The starting design was a nanobody that sat against two helices and the C-terminal tail of a HicA family toxin, from a type II toxin-antitoxin system of Actinomycetes. All structures and binding outcomes here were predicted, not measured.

Target sequence: MPNFPACRGRELLAAVKRLGYTVTRQSGSHRTMEAPGRPRLLFSFHDNAEVPPGLVRKVLVRDIGLDVDTALDILKG

Starting nanobody, numbered sequentially along the chain: EVQLVESGGGLVQAGGSLRLSCVASGITVDDRSLAWYRQPPGNERDWVATIWKYGKVYADSVKGRFTVSRDNAKNTLYLQMNSLEPEDTATYYCWDNNVEIWGQGTLVTVSS

Predicted starting complex, target first:
């Protein structure tokens, strides 16, 4: 099982935007994000917050439904 | 001022190919997260593909048929569309994820 990296909230935000997600509603650090044909995301990370590896995996694989290789690819950068 | 200008749309038969271009000004394409979207007639805008410094990712409906690329010398983003289907009929837009701006769009019509 490949290890996911930790990342900053802004880095995870950029990764999900690469999949076509946009912010449709925002209240403080809580962002509702939507993409056609994909599940609605509640993105509750401050830009500078560290998101631990397990939570990165949860968002990309469990919540969004990506395969692991695609999830690791969109995190690059 | 950042501008994105799409071109290359037109009428093509199913099974055909077309290459779309998006010329950027005010930004450098090689350091951006840039995407193609499409809006079928009477429908919402759908994400197609994204390219950024370290990779590319595609919507499932276009994987294996479409290729996104860029030419840094021409400051241009491309979408190569192969094996076109009538369901690919849409206005195609490029999008800069960093500054969140759209181009004007270019119409692609795929006839059966």
């Amino acid at each position: 099982m490949p290890n996911f990296p930790a990342c900053r909230g802004r880095e995870l935000l950029a990764a999900v935007k690469r999949l076509g997600y946009t912010v449709t509603r925002q209240s403080g650090s809580h962002r509702t994000m939507e993409a056609p044909g994909r599940p609605r995301l509640l993105f509750s990370f401050h830009d500078n917050a560290e998101v631990p590896p397990g939570l990165v995996r949860k968002v990309l694989v469990r919540d969004i439904g990506l395969d692991v290789d695609t999830a690791l690819d969109i995190l690059k950068g | 001022e950042v501008q994105l200008v799409e071109s290359g749309g037109g009428l093509v038969q199913a099974g055909g190919s077309l290459r779309l271009s998006c010329v950027a000004s005010g930004i450098t394409v090689d350091d951006r997260s840039l995407a193609w979207y499409r809006q079928p007639p009477g429908n919402e805008r759908d994400w197609v593909a994204t390219i950024w410094k370290y990779g590319k990712v595609y919507a499932d409906s276009v994987k294996g048929r479409f290729t996104v690329s860029r030419d840094n010398a021409k400051n241009t983003l491309y979408l190569q569309m192969n094996s076109l289907e009538p369901e690919d009929t849409a206005t195609y837009y490029c999008w800069d994820n960093n500054v969140e701006i759209w181009g004007q769009g270019t119409l692609v019509t795929v006839s059966s």

The binder's framework W47 and CDR2 T50 both touched the target's R18 and hydrogen-bonded to its backbone, with W47 also covering L19 and G20. Further along CDR2, W52 lay against the target's R18, D73 and I74 and hydrogen-bonded to the K76 backbone, Y54 rested on K76 and G77, and V57 met I74. In CDR3, E100 formed a salt bridge with the target's K17.

The first mutant combined T50V, W52V and G55S in CDR2, and predicted affinity was higher. The pose shifted. V50 gave up the threonine's hydrogen bond and only grazed the target's R18 and I74, while V52 settled against D73, I74 and G77. Where glycine had made no steady contact, S55 met T70 and hydrogen-bonded to D73 through both backbone and side chain. The binder's K53 also reached D73, and Y54 left the tail. Removing the bulky tryptophan may have let the loop engage this helix differently, though no swap could be credited alone. This mutant became the current lead.

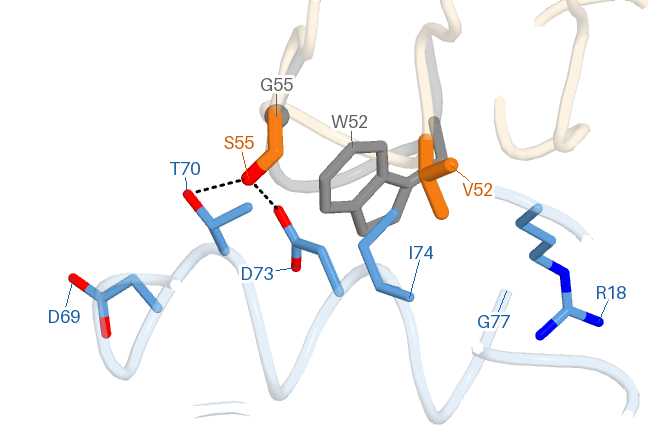
W52V and G55S near target R18, T70, D73, I74 and G77, with the old binder laid onto the new pose, old side chains in gray, new ones in orange and target residues in blue. These views use one predicted model apiece and draw its polar contacts as dashes; the text counts only contacts that most of the models share.

N97S, in CDR3, left the modelled interaction about the same. Asparagine had rested against the target's R18 and the shorter serine only brushed it, suggesting that this contact contributed little. The swap was not kept.

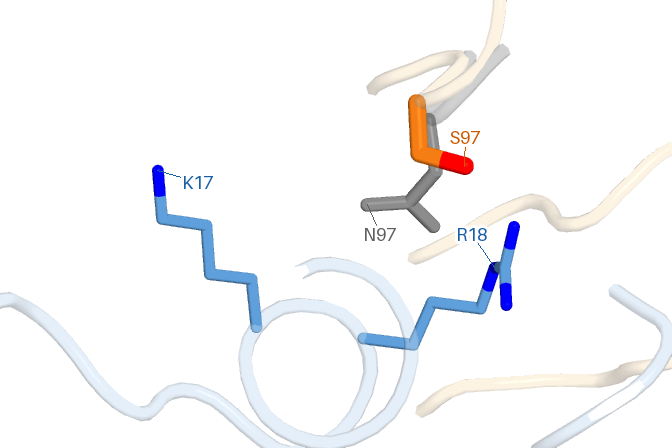
N97S beside target K17 and R18.

With V50S, the modelled interface deteriorated sharply. Serine replaced valine's light nonpolar contacts with a hydrogen bond to the target's R18 backbone, and the binder's V57 gained contact with I74, but W47 lost its own bond to R18. A small polar residue here may have disturbed the seating of W47. V50 stayed.

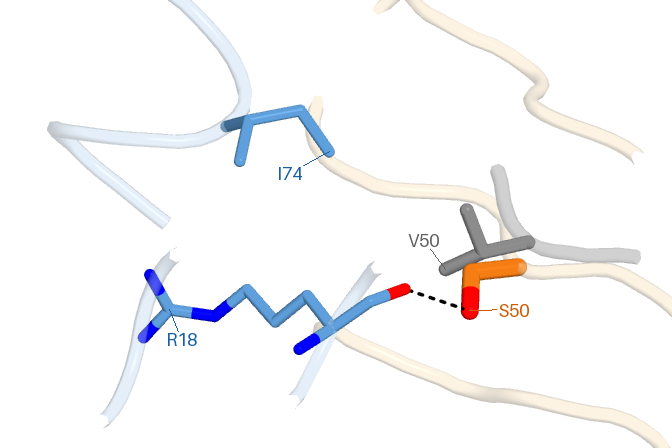
V50S with target R18 and I74.

Y58K, in CDR2, was expected to hurt badly and was dropped. Tyrosine and lysine each made only glancing contact with the target's R38, so the contacts did not explain the loss. Repulsion between like charges, or loss of the ring's support for the binder, might have contributed.

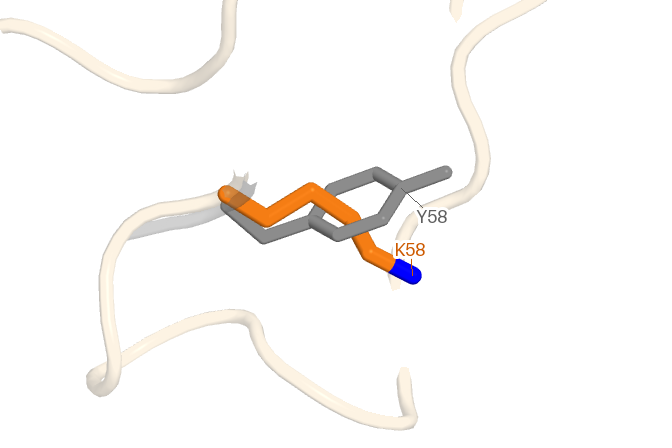
Y58K, with no target residue close enough to be drawn.

Pairing S55N with N97E made the modelled interaction much weaker. N55 hydrogen-bonded to the target's T70 and D73 but lacked serine's backbone bond to D73 and its close fit against that residue. E97 gained a salt bridge with R18, while the pose shifted and the binder's V52 left G77. The new charge pair apparently could not offset the disruption, whichever swap caused it. Neither was retained.

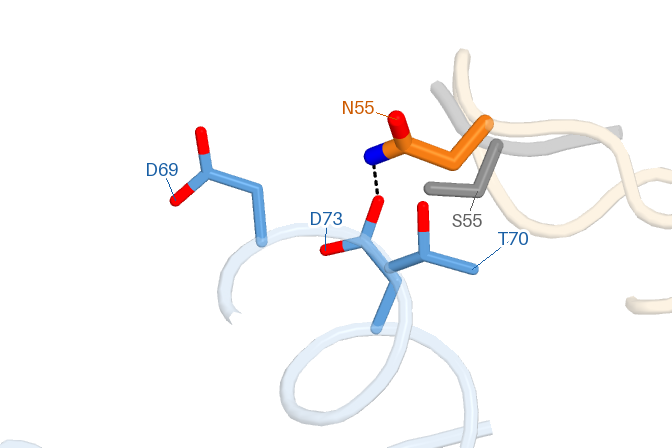
S55N near target D69, T70 and D73.

The CDR2 swap K53R was expected to help. Lysine had lain against the target's D73 and K76; arginine kept both contacts, reached G77 and formed a salt bridge with D73. Its longer side chain and broad hydrogen-bonding tip plausibly suited the end of the helix and the tail beyond. R53 joined the current lead.

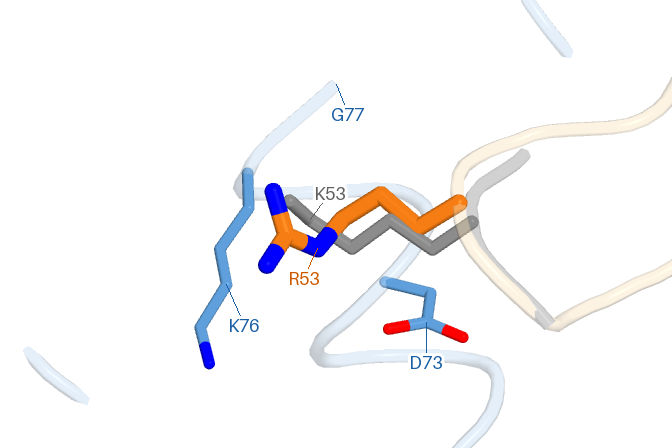
K53R with target D73, K76 and G77.

Predicted affinity was far lower for S33W, in CDR1. Serine had sat against the target's R18, but with tryptophan the complex could not be placed with confidence. The large ring probably did not fit beside that arginine, and the swap was discarded.

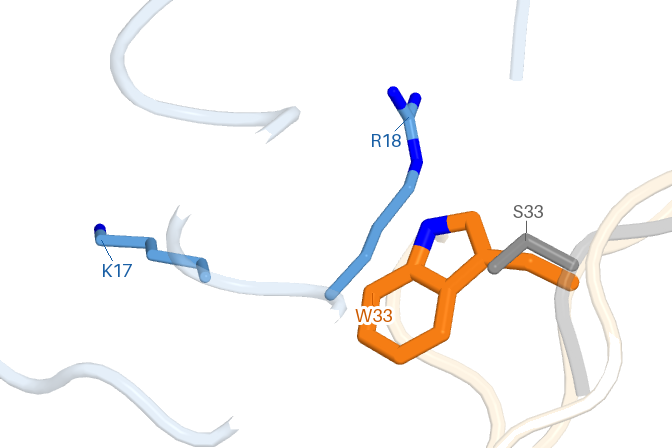
S33W near target K17 and R18.

When Y54K in CDR2 was combined with V99N in CDR3, the modelled interface improved. Y54 had hydrogen-bonded to the target's D73 through its backbone, whereas K54 formed a salt bridge with it. Position 99 had no steady target contact before or after. A positive charge near the aspartate was the more visible explanation, but the swaps were not separated. Both were carried forward.

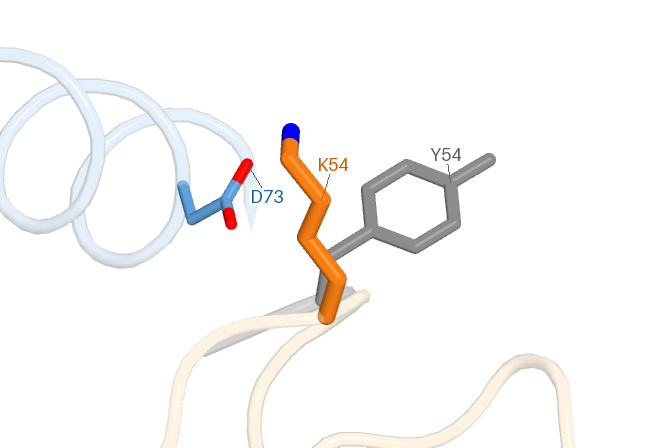
Y54K beside target D73.

The mutant carrying S33V, N97A and E100D showed essentially unchanged predicted affinity. V33 lay against the target's R18 and G77, where serine had only grazed R18, and A97 lost asparagine's faint contact with R18. Position 100 was by now away from the target with either acid. The binder's V52 gained contact with D73 as V57 lost L66. These small gains and losses may have cancelled, and the current lead stood.

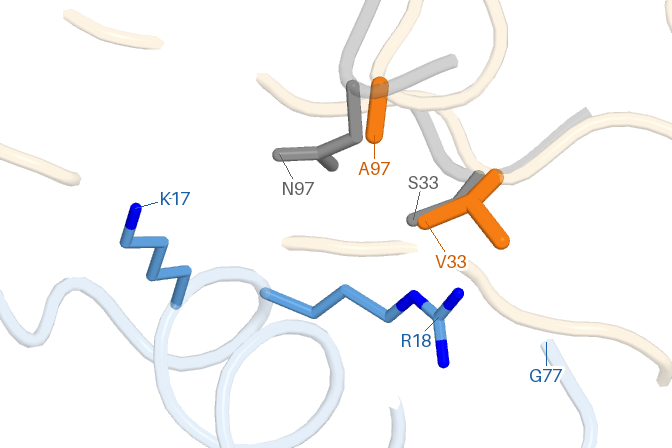
S33V and N97A near target K17, R18 and G77.

D30S, S33A and V50T together made the modelled interaction weaker. CDR1 position 30 remained out of contact, while A33 sat more fully against the target's R18. T50 touched R18 and hydrogen-bonded to its backbone, and W47 again lost its bond there. The binder's V52 and K54 gained contacts with D73, and V57 lost L66. The resemblance to V50S cast suspicion on the hydroxyl at 50, although T50 and W47 had both bonded to R18 in the starting pose. None of these swaps was kept.

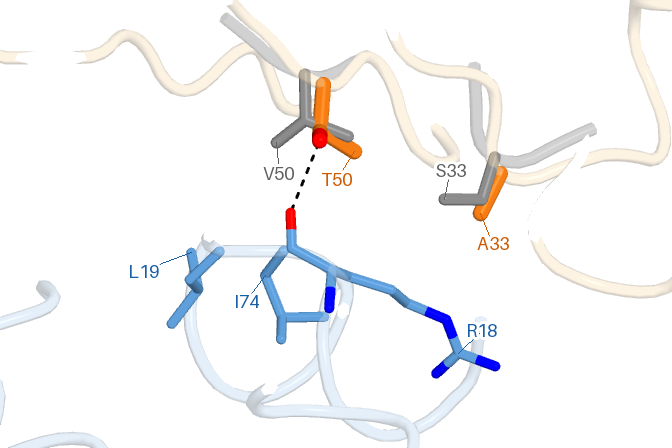
V50T and S33A with target R18, L19 and I74.

K56T was expected neither to help nor to hurt. Neither side chain made steady contact with the target, so this CDR2 position seemed tolerant despite the loss of charge. K56 remained.

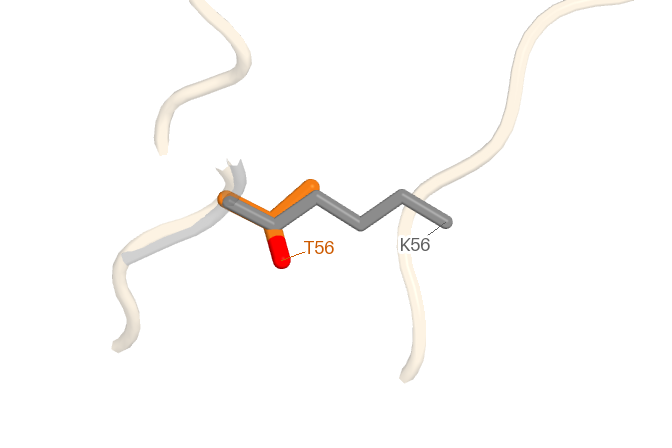
K56T, with no target residue near enough to be shown.

For the combination of T28I, R32N, S33A and N97S, predicted affinity was higher. CDR1 positions 28 and 32 had no steady target contact in either form. A33 fitted against the target's R18 and G77, and S97 now lay against R18 and hydrogen-bonded to it, where both old residues had only skimmed the arginine. The binder's V52 gained D73 and V57 lost L66. Two small side chains may have accommodated R18 better together, but N97S had been neutral alone and S33A had appeared in a losing mutant, so indirect effects of the other swaps remained possible. All four entered the current lead.

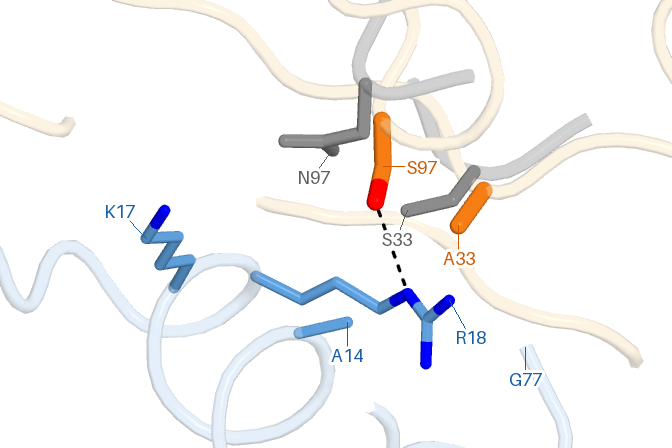
N97S and S33A with target A14, K17, R18 and G77.

R53Q left the modelled interface about as good as before. In the current lead, R53 lay along the target's D73 and K76 and hydrogen-bonded to the G77 backbone, with its earlier salt bridge no longer evident. Glutamine reproduced these contacts, suggesting that reaching the tail with a polar tip mattered more than charge. R53 was retained.

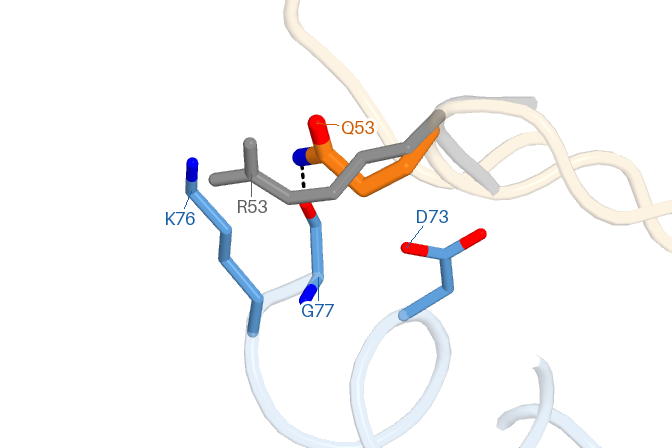
R53Q with target D73, K76 and G77.

S97Q was expected to hurt. Glutamine preserved serine's contact and hydrogen bond with the target's R18 and added a bond to the A14 backbone, but the binder's A33 lost G77. The longer side chain may have nudged CDR1 away from the tail, and S97 stayed.

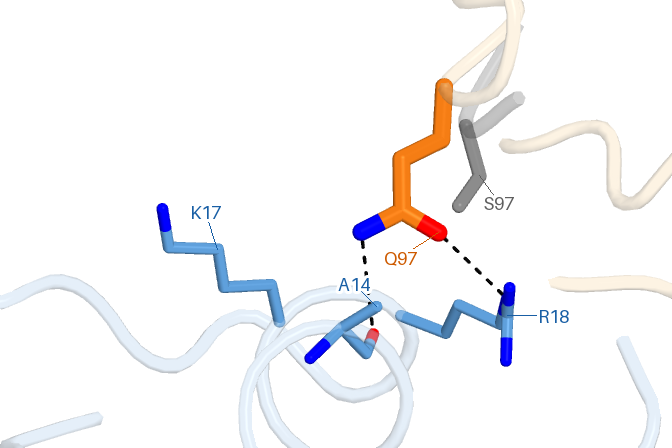
S97Q near target A14, K17 and R18.

With R53Q, S55R and S97N, the modelled interface deteriorated severely. Q53 and N97 kept the contacts of the residues they replaced. R55 made salt bridges with the target's D69 and D73 but lost serine's hydrogen bonds to D73, while the binder's A33 left G77 and V52 left D73. Given the mild effects of earlier Q-for-R and S-for-N exchanges alone at 53 and 97, the bulk of R55 was the likeliest cause. The mutant was set aside.

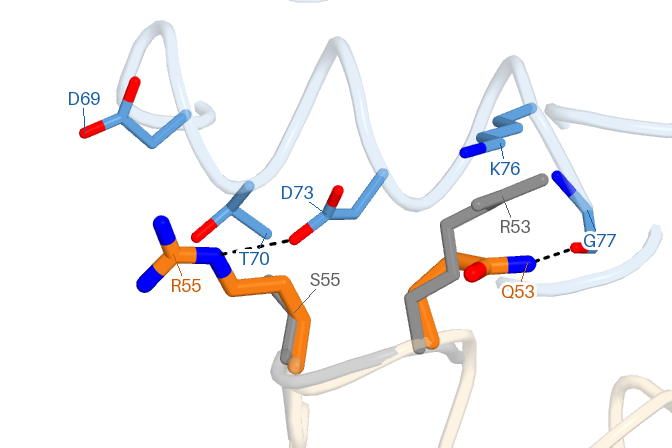
S55R and R53Q with target D69, T70, D73, K76 and G77.

Predicted affinity was lower with S55G and S97A. G55 kept the backbone bond to the target's D73 but lost the side-chain bond and the contact with T70. A97 lost the hydrogen bond to R18 and scarcely reached it. The binder's A33 left G77, and V57 regained L66. Removing two hydroxyl bonds could account for the decline, though their shares were unknown. Both serines stayed.

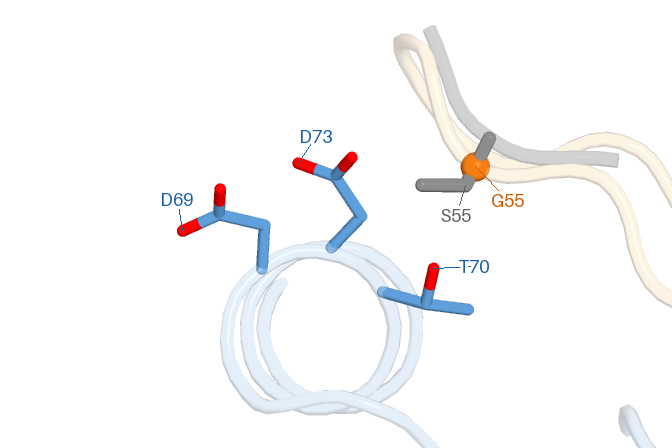
S55G near target D69, T70 and D73.

The best design overall was the current lead established by T28I, R32N, S33A and N97S, which also carried T50V, W52V, K53R, Y54K, G55S and V99N. Its predicted affinity was far higher than that of the starting nanobody, and its interface was modelled with confidence.

Final sequence: EVQLVESGGGLVQAGGSLRLSCVASGIIVDDNALAWYRQPPGNERDWVAVIVRKSKVYADSVKGRFTVSRDNAKNTLYLQMNSLEPEDTATYYCWDSNNEIWGQGTLVTVSS

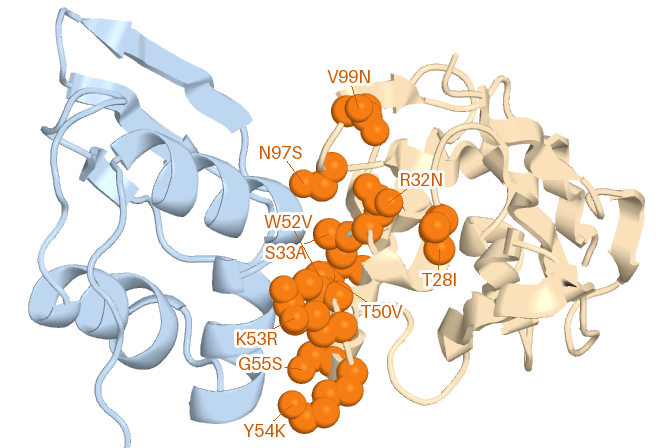
The whole final complex, with the target in pale blue, the binder in pale orange and side chains that differ from the start as orange spheres.

The predictions favored a binder that held the target's R18 on one side and D73, I74 and the tail on the other. Around R18, they favored W47 bonded to the backbone and covering L19 and G20, nonpolar V50, a small residue at 33 and a short hydrogen-bonding serine at 97, with V57 resting on L19. On the other side, they favored compact V52 against D73, I74 and G77, serine at 55 bonded to D73, and a long polar residue at 53, either arginine or glutamine, reaching the G77 backbone. K54 came in with a predicted gain, although its salt bridge was not among the final contacts.

The predictions disfavored tryptophan at 33, serine at 50, lysine in place of Y58 and glutamine at 97. Mutants with threonine restored at 50, or anything tried in place of S55, also fared worse, though always alongside other swaps. Extra salt bridges and hydrogen bonds did not reliably raise predicted affinity, and the models generally preferred side chains that left the neighboring contacts intact.